# Reading an antibody interface with acyl carrier protein

The starting design is an antibody Fv modeled against acyl carrier protein, a small acidic protein that shuttles intermediates during fatty acid synthesis.

Target: MSDIADKVKKIVVEHLGVDESKVTPDASFIDDLGADSLDTVELVMAFEEAFSVEIPEDAAEKIATVKDAIDYIEKQKAA

Starting design: VH: QVQLVQSGAEVKKPGASVKVSCKAFGYNFDKSYIHWVRQAPGQGLEWVGWIRPHKGRTNYAQKFQGRVTMTRDTSISTAYMELSRLRSDDTAVYYCARAFISRRRLDIWGQGTMVTVSS VL: DIQMTQSPSSVSASVGDRVTIACRASEMVLKFLNWYQQRPGKAPQLLIYAASKLQSGVPSRFSGSGSGTDFTLTINSLQPEDFATYYCQQGLSSTSTFGGGTKLEIK

The predicted pose of the binder on its target:
């Protein structure tokens, strides 16, 4: 569980080029971390690849914060 | 068919600038990155930077910051790399390569452009 | 930037041999590690992405493994056309980096 959070944080830091301290669970990709809409598509695909999960469009639309990403991936991995 | 076609070889003197073009065919130019990678004679691959045609966002390797400018013209699906204040150690083949948007893998490469910098 | 270290820098092998090439990242790159083949006088070509997935059209004698920081490329039953230089590349960071390359030569 904490391993997923650490990897999500690493992906976000590296893909967006943001300071690690700004990548908190409540941080919004767009509003807080400066992602544009194409950055968010890139992040979702990076999560799919890193965790070997599928994130269909309707699920991806609900992933707005770092915590949303962690929670979705944790749920998919538990199944 | 997806391909990248680059401009022809250039010979330059130290202190000059060079601008290399990379024309994309067969895919939506705005949906992928164009990376630039160079290779000095007998040496390995060195990443220079990328441009994202969508809004022209760029990212450059620290070594080239301040000397390289990457641009694009979406109306003709063409990316450009300009390197200024050339030195003899800038002599290299310069490749453009397409990255699939979310994985940054370089799946299609141009043929390369030889840039020779000599006095 | 994330530094990529390849070893060995060169290897001599015979047709039919099994060859293994190593790549180490200075920081965690998860599975975002790609391998490229560059034949003499040609542009590089993508072989493997996501550490272990073969690009379309790549022969199954090529395989990749690893995650995190330590990765390997393996060529089973080396063929004459496999003479090339092989590069790893990390794809996690927006500031991509390549390994120094491994030149594969025939004995």
């Amino acid at each position: 569980m904490s391993d997923i959070a650490d990897k999500v944080k690493k992906i976000v830091v590296e893909h967006l080029g943001v300071d690690e301290s700004k990548v908190t669970p409540d941080a919004s990709f767009i509003d807080d971390l400066g992602a544009d809409s194409l950055d968010t598509v890139e992040l979702v695909m990076a999560f799919e690849e890193a965790f070997s999960v599928e994130i269909p469009e309707d699920a991806a639309e609900k992933i707005a914060t770092v915590k949303d990403a962690i929670d979705y991936i944790e749920k998919q991995k538990a199944a | 068919q997806v391909q990248l076609v680059q401009s022809g070889a250039e010979v330059k003197k130290p202190g000059a600038s060079v601008k290399v073009s990379c024309k994309a065919f067969g895919y939506n130019f705005d949906k992928s990155y164009i990376h630039w990678v160079r290779q000095a004679p007998g040496q390995g691959l060195e990443w220079v930077g990328w441009i994202r045609p969508h809004k022209g966002r760029t990212n450059y390797a620290q070594k080239f910051q301040g000397r390289v400018t990457m641009t694009r013209d979406t109306s003709i699906s063409t990316a450009y790399m300009e390197l200024s204040r050339l030195r003899s150690d800038d002599t290299a083949v310069y490749y453009c390569a397409r990255a699939f948007i979310s994985r940054r893998r370089l799946d299609i490469w141009g043929q390369g452009t030889m840039v020779t910098v000599s006095s | 930037d994330i530094q990529m270290t390849q070893s060995p820098s060169s290897v001599s092998a015979s047709v039919g041999d099994r060859v293994t090439i190593a790549c180490r990242a200075s920081e965690m790159v998860l599975k975002f590690l790609n391998w490229y083949q560059q034949r003499p006088g040609k542009a590089p070509q993508l072989l493997i992405y996501a550490a272990s997935k073969l690009q379309s059209g790549v022969p199954s004698r090529f395989s990749g493994s690893g995650s995190g920081t330590d990765f390997t490329l393996t060529i089973n039953s080396l063929q004459p056309e496999d003479f090339a230089t092989y590069y790893c590349q990390q794809g996690l960071s927006s500031t991509s980096t390549f390994g120094g390359g491994t030149k594969l030569e025939i004995k």

All structures are modeled, and every statement about binding is a prediction from them, not a measurement. Residues are numbered sequentially along each chain.

The heavy chain faces an acidic stretch: heavy Arg52, Arg57, Arg103 and Arg104 form salt bridges across target Asp36, Asp39, Glu42 and Glu49. The light chain supplies a greasier surface, with light Leu30, Phe32 and Leu92 gathered around Ile11 on a target helix. Each variant is compared with its parent, the best design up to that point.

## Light Met28 to Tyr, Leu30 to Arg and Lys31 to Val

With these three CDR-L1 substitutions, predicted affinity falls sharply. In the parent, light Met28 lies against target Lys10, light Leu30 covers target Lys7 and Ile11, and light Lys31 only grazes the surface. The variant cannot be placed reliably. An arginine may be unwelcome beside a lysine and a hydrophobic side chain, but its effect is not isolated.

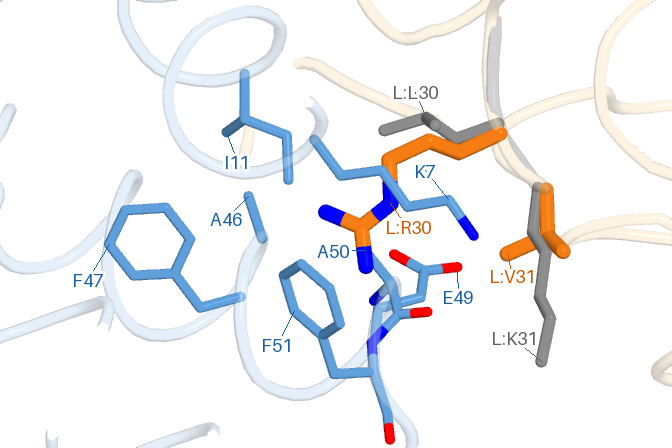
Light Leu30 to Arg and Lys31 to Val, overlaid on the parent's pose near target Lys7, Ile11 and Glu49, with old side chains gray, new ones orange and target residues blue. Throughout, dashed lines are the polar contacts of just the one model drawn; the discussion ignores those that don't recur across predictions.

## Heavy Arg103 to Lys

Predicted affinity holds about level, and the parent stays. Heavy Arg103 forms a salt bridge with target Glu49, whereas the lysine hydrogen-bonds to the backbone of target His15. Light Met28 also loses its backbone hydrogen bond to target Lys10. This particular salt bridge seems replaceable, at least when the positive charge remains.

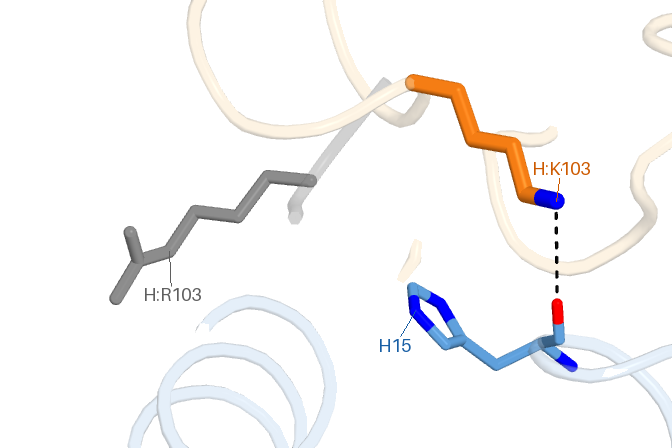
Heavy Arg103 to Lys beside target His15, with the parent overlaid on the new pose.

## Heavy Tyr33 to Trp and light Ser94 to Tyr

Enlarging both side chains makes predicted affinity fall. In the parent, heavy Tyr33 hydrogen-bonds to target Glu42, and light Ser94 pairs backbone to backbone with target Glu14. Tryptophan lacks tyrosine's hydroxyl, which could matter, but the variant's binding geometry is too uncertain to show what is lost.

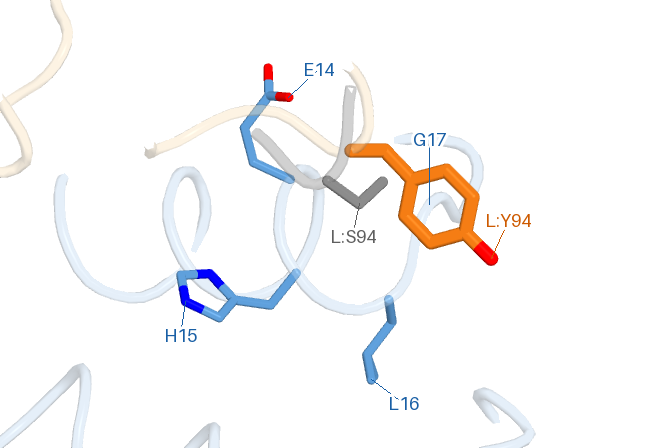
Light Ser94 to Tyr near target Glu14, His15, Leu16 and Gly17.

## Heavy Arg104 to Asn

Predicted affinity rises, and this variant becomes the parent. The arginine's salt bridge to target Glu42 disappears, and the asparagine finds no lasting partner. Elsewhere, heavy Ile101 settles onto target Met45, while heavy Arg57, Ser102 and Arg103 give up contacts. A rearranged CDR-H3 may be responsible, but the contacts do not readily explain the gain.

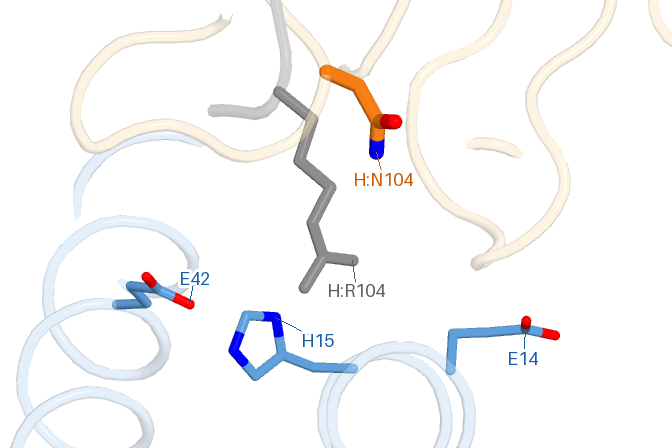
Heavy Arg104 to Asn with target Glu14, His15 and Glu42.

## Heavy Arg52 to Tyr and Arg103 to Gly

A steep fall in predicted affinity follows the removal of these arginines. In the parent, heavy Arg52 rests on target Leu38 and bridges target Asp39 and Glu42, while heavy Arg103 now bonds to the target backbone at Glu14 and His15. No dependable pose emerges for the variant. Losing positive charge opposite an acidic patch is a plausible cause, though the blame cannot be divided between the substitutions.

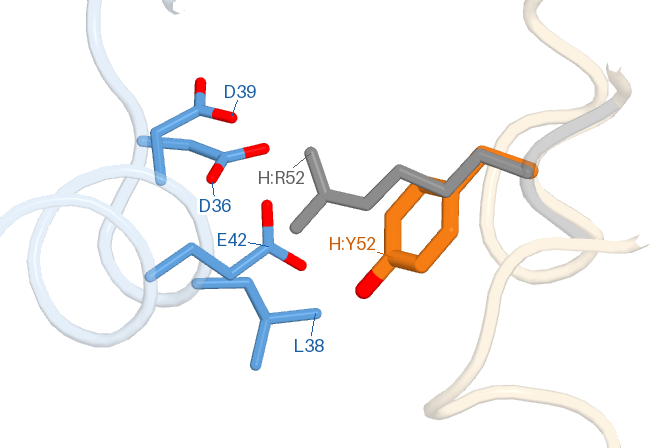
Heavy Arg52 to Tyr, overlaid on the parent's pose, near target Asp36, Leu38, Asp39 and Glu42.

## Heavy Tyr33 to Leu and Arg52 to Lys

For this pair, predicted affinity falls. Heavy Lys52 preserves the salt bridges to target Asp39 and Glu42 but no longer leans on target Leu38. Heavy Leu33 cannot replace the tyrosine's hydrogen bond and hardly reaches target Glu42. Although heavy Arg103 gains contact with target His15, preserving the charge alone appears insufficient.

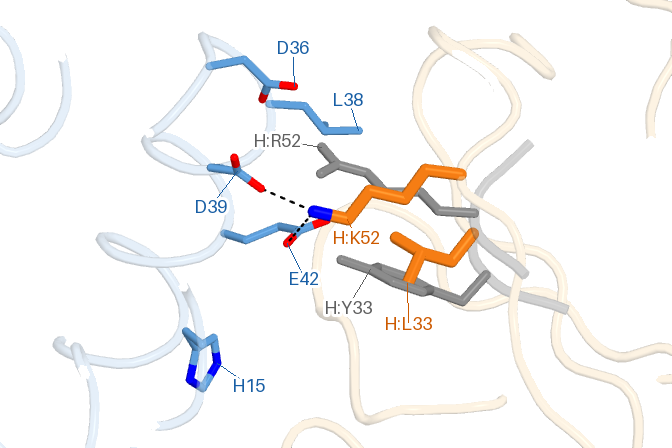
Heavy Tyr33 to Leu and Arg52 to Lys facing target Leu38, Asp39 and Glu42.

## Heavy Tyr33 to Arg and Asn104 to Arg

Predicted affinity rises, and both substitutions carry forward. Where tyrosine offers a neutral hydrogen bond, heavy Arg33 forms salt bridges with target Asp39 and Glu42. The restored heavy Arg104 takes a different role, lying against target His15 and hydrogen-bonding to it, and heavy Arg57 recovers its bridge to target Asp36.

Since removing Arg104 is favorable when heavy position 33 is tyrosine, either its value depends on its neighbors or Arg33 outweighs its cost.

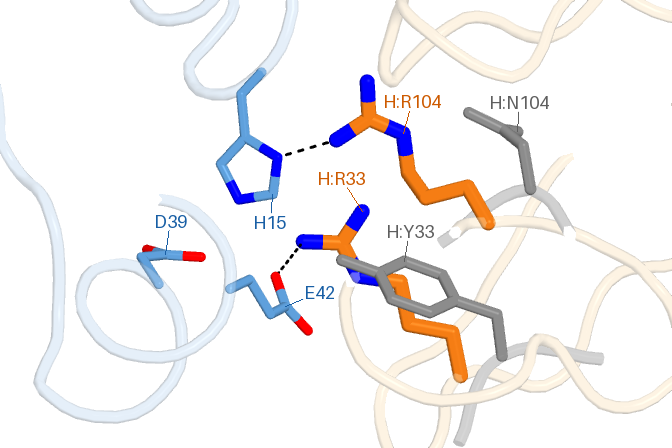
Heavy Tyr33 to Arg and Asn104 to Arg with target His15, Asp39 and Glu42.

## Heavy Arg105 to Lys and light Leu30 to Ile

These conservative substitutions bring a rise in predicted affinity, giving a new parent. Light Ile30 keeps leucine's contacts with target Lys7 and Ile11 and also reaches target Ala50. Neither residue at heavy position 105 engages the target consistently. A better fit from isoleucine's different branching is the visible explanation, though the lysine may contribute indirectly.

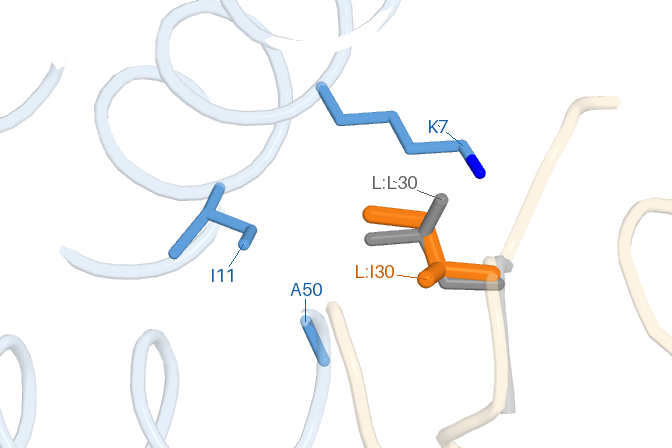
Light Leu30 to Ile among target Lys7, Ile11 and Ala50.

## Heavy Arg57 to Tyr and Arg104 to His

Here predicted affinity falls. Heavy Arg57 pairs with target Asp36 and Asp39, and heavy Arg104 sits against target His15; neither replacement maintains a contact. Heavy Arg52 also loses its bridge to target Glu42. New contacts from heavy Arg103 and light Ser94 around target Glu14 and His15 apparently do not make up for the lost charge pairing.

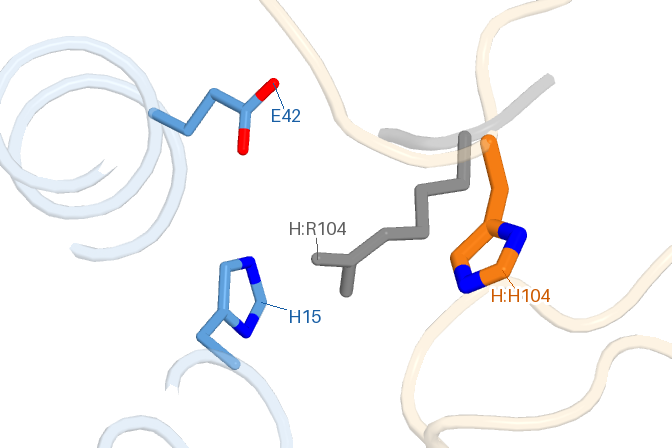
Heavy Arg104 to His near target His15 and Glu42.

## Heavy Ser102 to Gly

With this side chain removed, predicted affinity rises, and the glycine is kept. Serine rests against target Met45, while glycine only brushes target Glu42 and Met45, so added contact cannot account for the result. Glycine may relieve crowding or allow a backbone shape that positions the rest of CDR-H3 better.

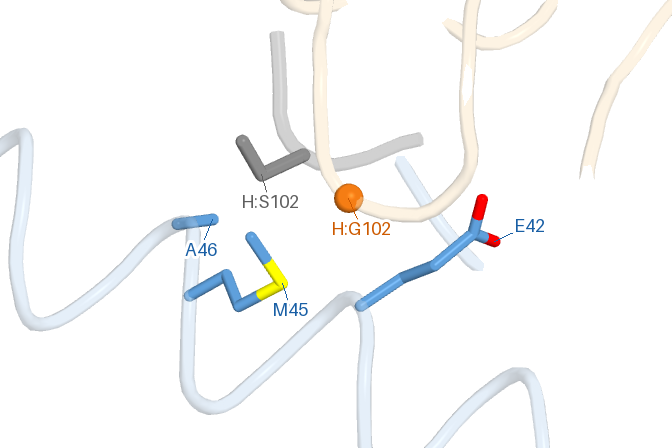
Heavy Ser102 to Gly beside target Glu42, Met45 and Ala46.

## Light Phe32 to Arg

This single substitution makes predicted affinity fall steeply. The phenylalanine ring spans target Ile11, Ala46, Glu49 and Ala50, a largely nonpolar helical surface. With arginine, the model reaches no trustworthy arrangement. The likely lesson is that even an acidic target has patches where hydrophobic packing is worth more than positive charge.

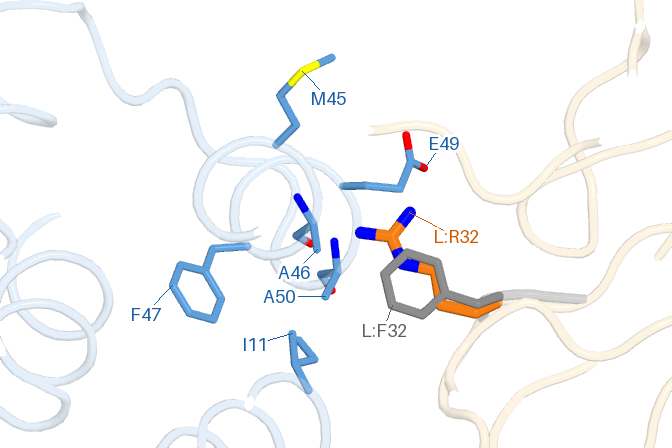
Light Phe32 to Arg, overlaid on the parent's pose, among target Ile11, Ala46, Glu49 and Ala50.

## Heavy Asp30 to Ser, heavy Gly102 to Pro and light Ser94 to Tyr

Predicted affinity falls a long way. Heavy position 30 has little contact to lose. Heavy Pro102 adds packing against target Met45 and Ala46, and light Tyr94 keeps its backbone bond while reaching target Leu16 and Gly17. However, heavy Arg104 loses its hydrogen bond to target His15, and light Ile30 leaves target Ala50. Rigid proline could distort a loop that favors glycine, although the other substitutions may share responsibility.

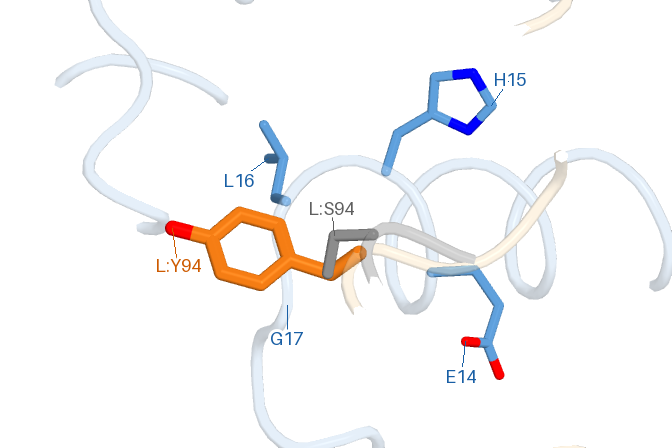
Light Ser94 to Tyr alongside target Glu14, His15, Leu16 and Gly17.

## Heavy Pro53 to Ile, heavy Gly102 to Ser and light Met28 to Ser

The result is a fall in predicted affinity. Heavy position 53 makes no regular contact in either form. Heavy Ser102 hydrogen-bonds to the backbone of target Glu42, but it reverses a substitution that is favorable on its own. Light Ser28 gives up methionine's packing against target Lys7 and Lys10, and light Phe32 slips off target Glu49. The loss of glycine probably explains at least part of the decline.

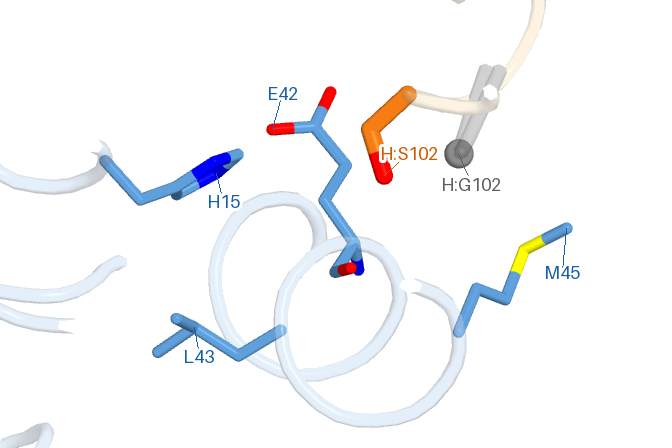
Heavy Gly102 to Ser near target Glu42, Leu43 and Met45.

## Heavy Arg104 to Leu and light Ser94 to Gly

Predicted affinity falls markedly. Heavy Leu104 retains neither the arginine's hydrogen bond nor its packing at target His15. Light Gly94 still makes the backbone bond to target Glu14. The visible loss is therefore on the heavy chain, suggesting that arginine is useful in this parent, but glycine could also loosen CDR-L3.

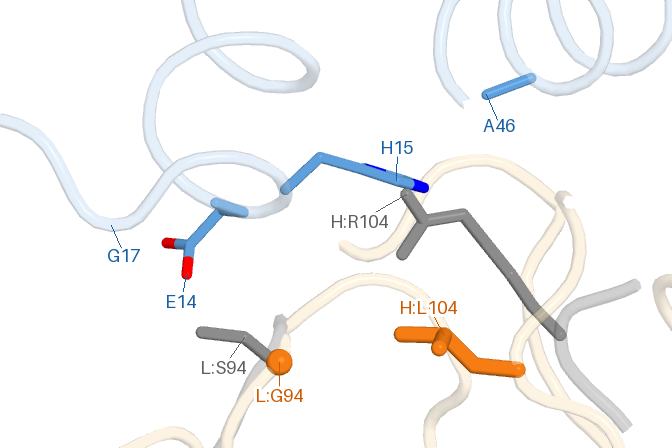
Heavy Arg104 to Leu and light Ser94 to Gly with target Glu14, His15, Gly17 and Ala46.

## Heavy Arg33 to Tyr, light Met28 to Ser and light Leu92 to Phe

Together these produce a large fall in predicted affinity. Heavy Tyr33 trades the salt bridge with target Glu42 for a hydrogen bond and packing. Light Ser28 loses touch with target Lys7 and Lys10, and neighboring light Glu27 loses its bridge to that same Lys10. Light Phe92 covers the same residues as leucine. Weaker charge pairing and thinner CDR-L1 packing may add up, despite heavy Lys55 taking over from heavy Arg52 at target Asp36.

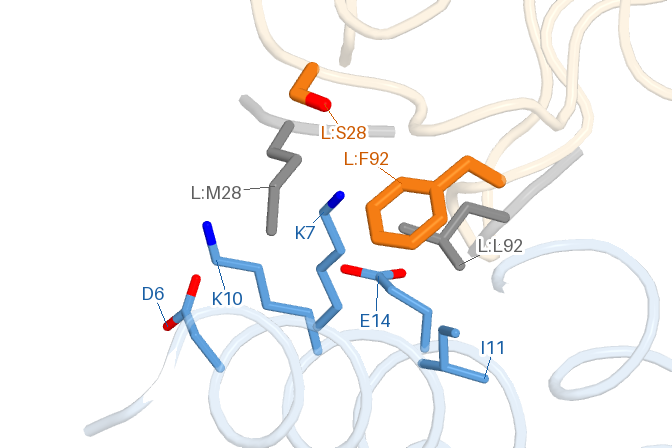
Light Met28 to Ser and Leu92 to Phe near target Lys7, Lys10, Ile11 and Glu14.

## Heavy Lys105 to Arg, light Lys31 to Asn and light Tyr49 to Lys

Predicted affinity rises, and all three pass into the parent. Heavy Arg105 forms a salt bridge with target Glu49 that the lysine lacks. Light Asn31 bonds to the backbone of the same glutamate, replacing a hydrogen bond to target Ser52. Light Lys49, in the framework, has no persistent contact, though its charge may suit the acidic target.

Heavy Arg103 also gains a hydrogen bond to the backbone of target Met45, and heavy Arg104 bridges to target Glu42, while light Ile30 and Phe32 shed some packing. The polar network seems to benefit overall, but no single substitution can be credited.

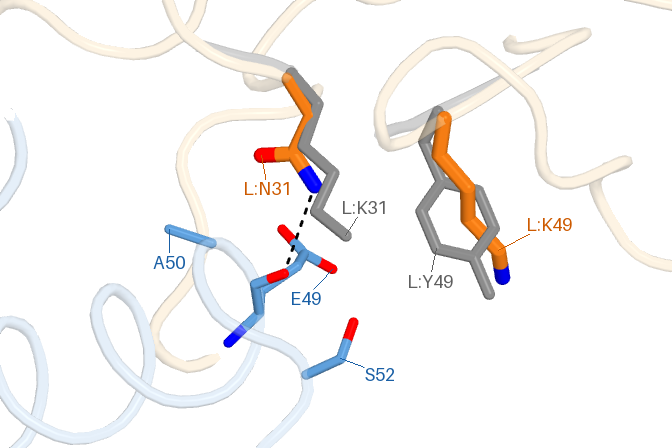
Light Lys31 to Asn and Tyr49 to Lys beside target Glu49, Ala50 and Ser52.

## Light Met28 to Asp and Ser94 to Lys

Predicted affinity is essentially unchanged, so the parent is retained. Light Asp28 merely skims target Lys10, giving up methionine's packing there and at target Lys7. Light Lys94 keeps the backbone bond to target Glu14 and adds contact with target Gly17. The effects may cancel, or both may be small.

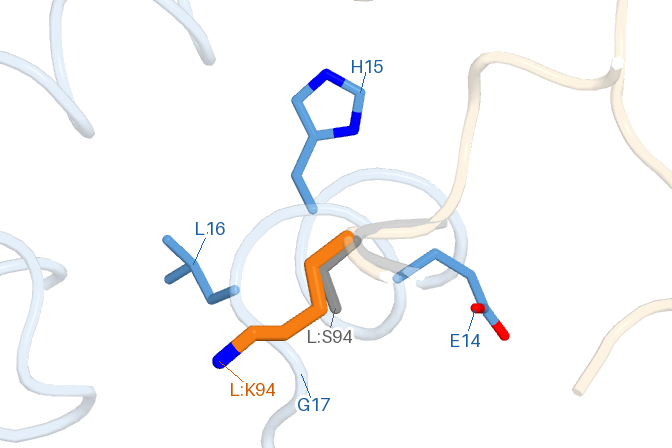
Light Ser94 to Lys near target Glu14, His15, Leu16 and Gly17.

## The best design

The best design of the series is: VH: QVQLVQSGAEVKKPGASVKVSCKAFGYNFDKSRIHWVRQAPGQGLEWVGWIRPHKGRTNYAQKFQGRVTMTRDTSISTAYMELSRLRSDDTAVYYCARAFIGRRRLDIWGQGTMVTVSS VL: DIQMTQSPSSVSASVGDRVTIACRASEMVINFLNWYQQRPGKAPQLLIKAASKLQSGVPSRFSGSGSGTDFTLTINSLQPEDFATYYCQQGLSSTSTFGGGTKLEIK

Its predicted affinity is far above that of the starting design, and its interface is modeled with confidence. It carries heavy Tyr33 to Arg and Ser102 to Gly, with light Leu30 to Ile, Lys31 to Asn and Tyr49 to Lys. Heavy positions 104 and 105 end as they begin, with arginine.

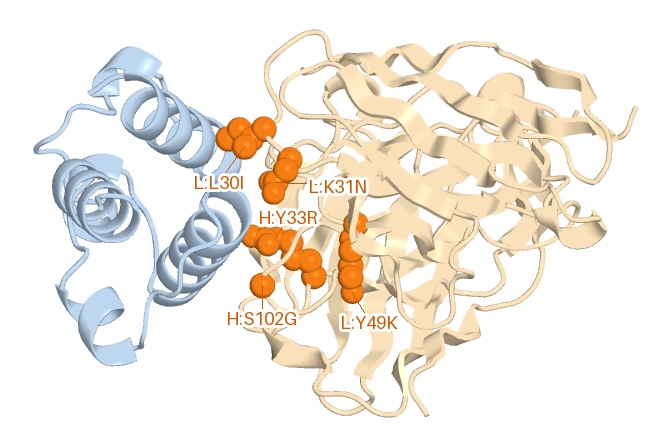
The final complex, with the target pale blue, the binder pale orange and side chains that differ from the start as orange spheres.

## What this target wants from a binder

The predictions favor arginines opposite the acidic stretch: heavy Arg33, Arg52 and Arg57 around target Asp36, Asp39 and Glu42, and heavy Arg103 and Arg105 at target Glu49. Lysine is tolerated at heavy position 103. Heavy Arg104 reaches target His15 and Glu42, though its value appears to depend on context. At heavy position 102, glycine is preferred despite making little contact.

On the light chain, they favor hydrophobic side chains around target Ile11, supplied by light Ile30, Phe32 and Leu92. Polar contacts border this patch: light Asn31 meets the backbone of target Glu49, and light Ser93 and the backbone of light Ser94 hold target Glu14.

The predictions argue against putting charge into the nonpolar patch, most clearly at light position 32. With less certainty, because those substitutions come in groups, they also disfavor replacing the CDR-H2 arginines or placing proline at heavy position 102. Extra contact alone is a poor guide, as the favored side chains seem to be those that match the local chemistry and leave the loops room to settle.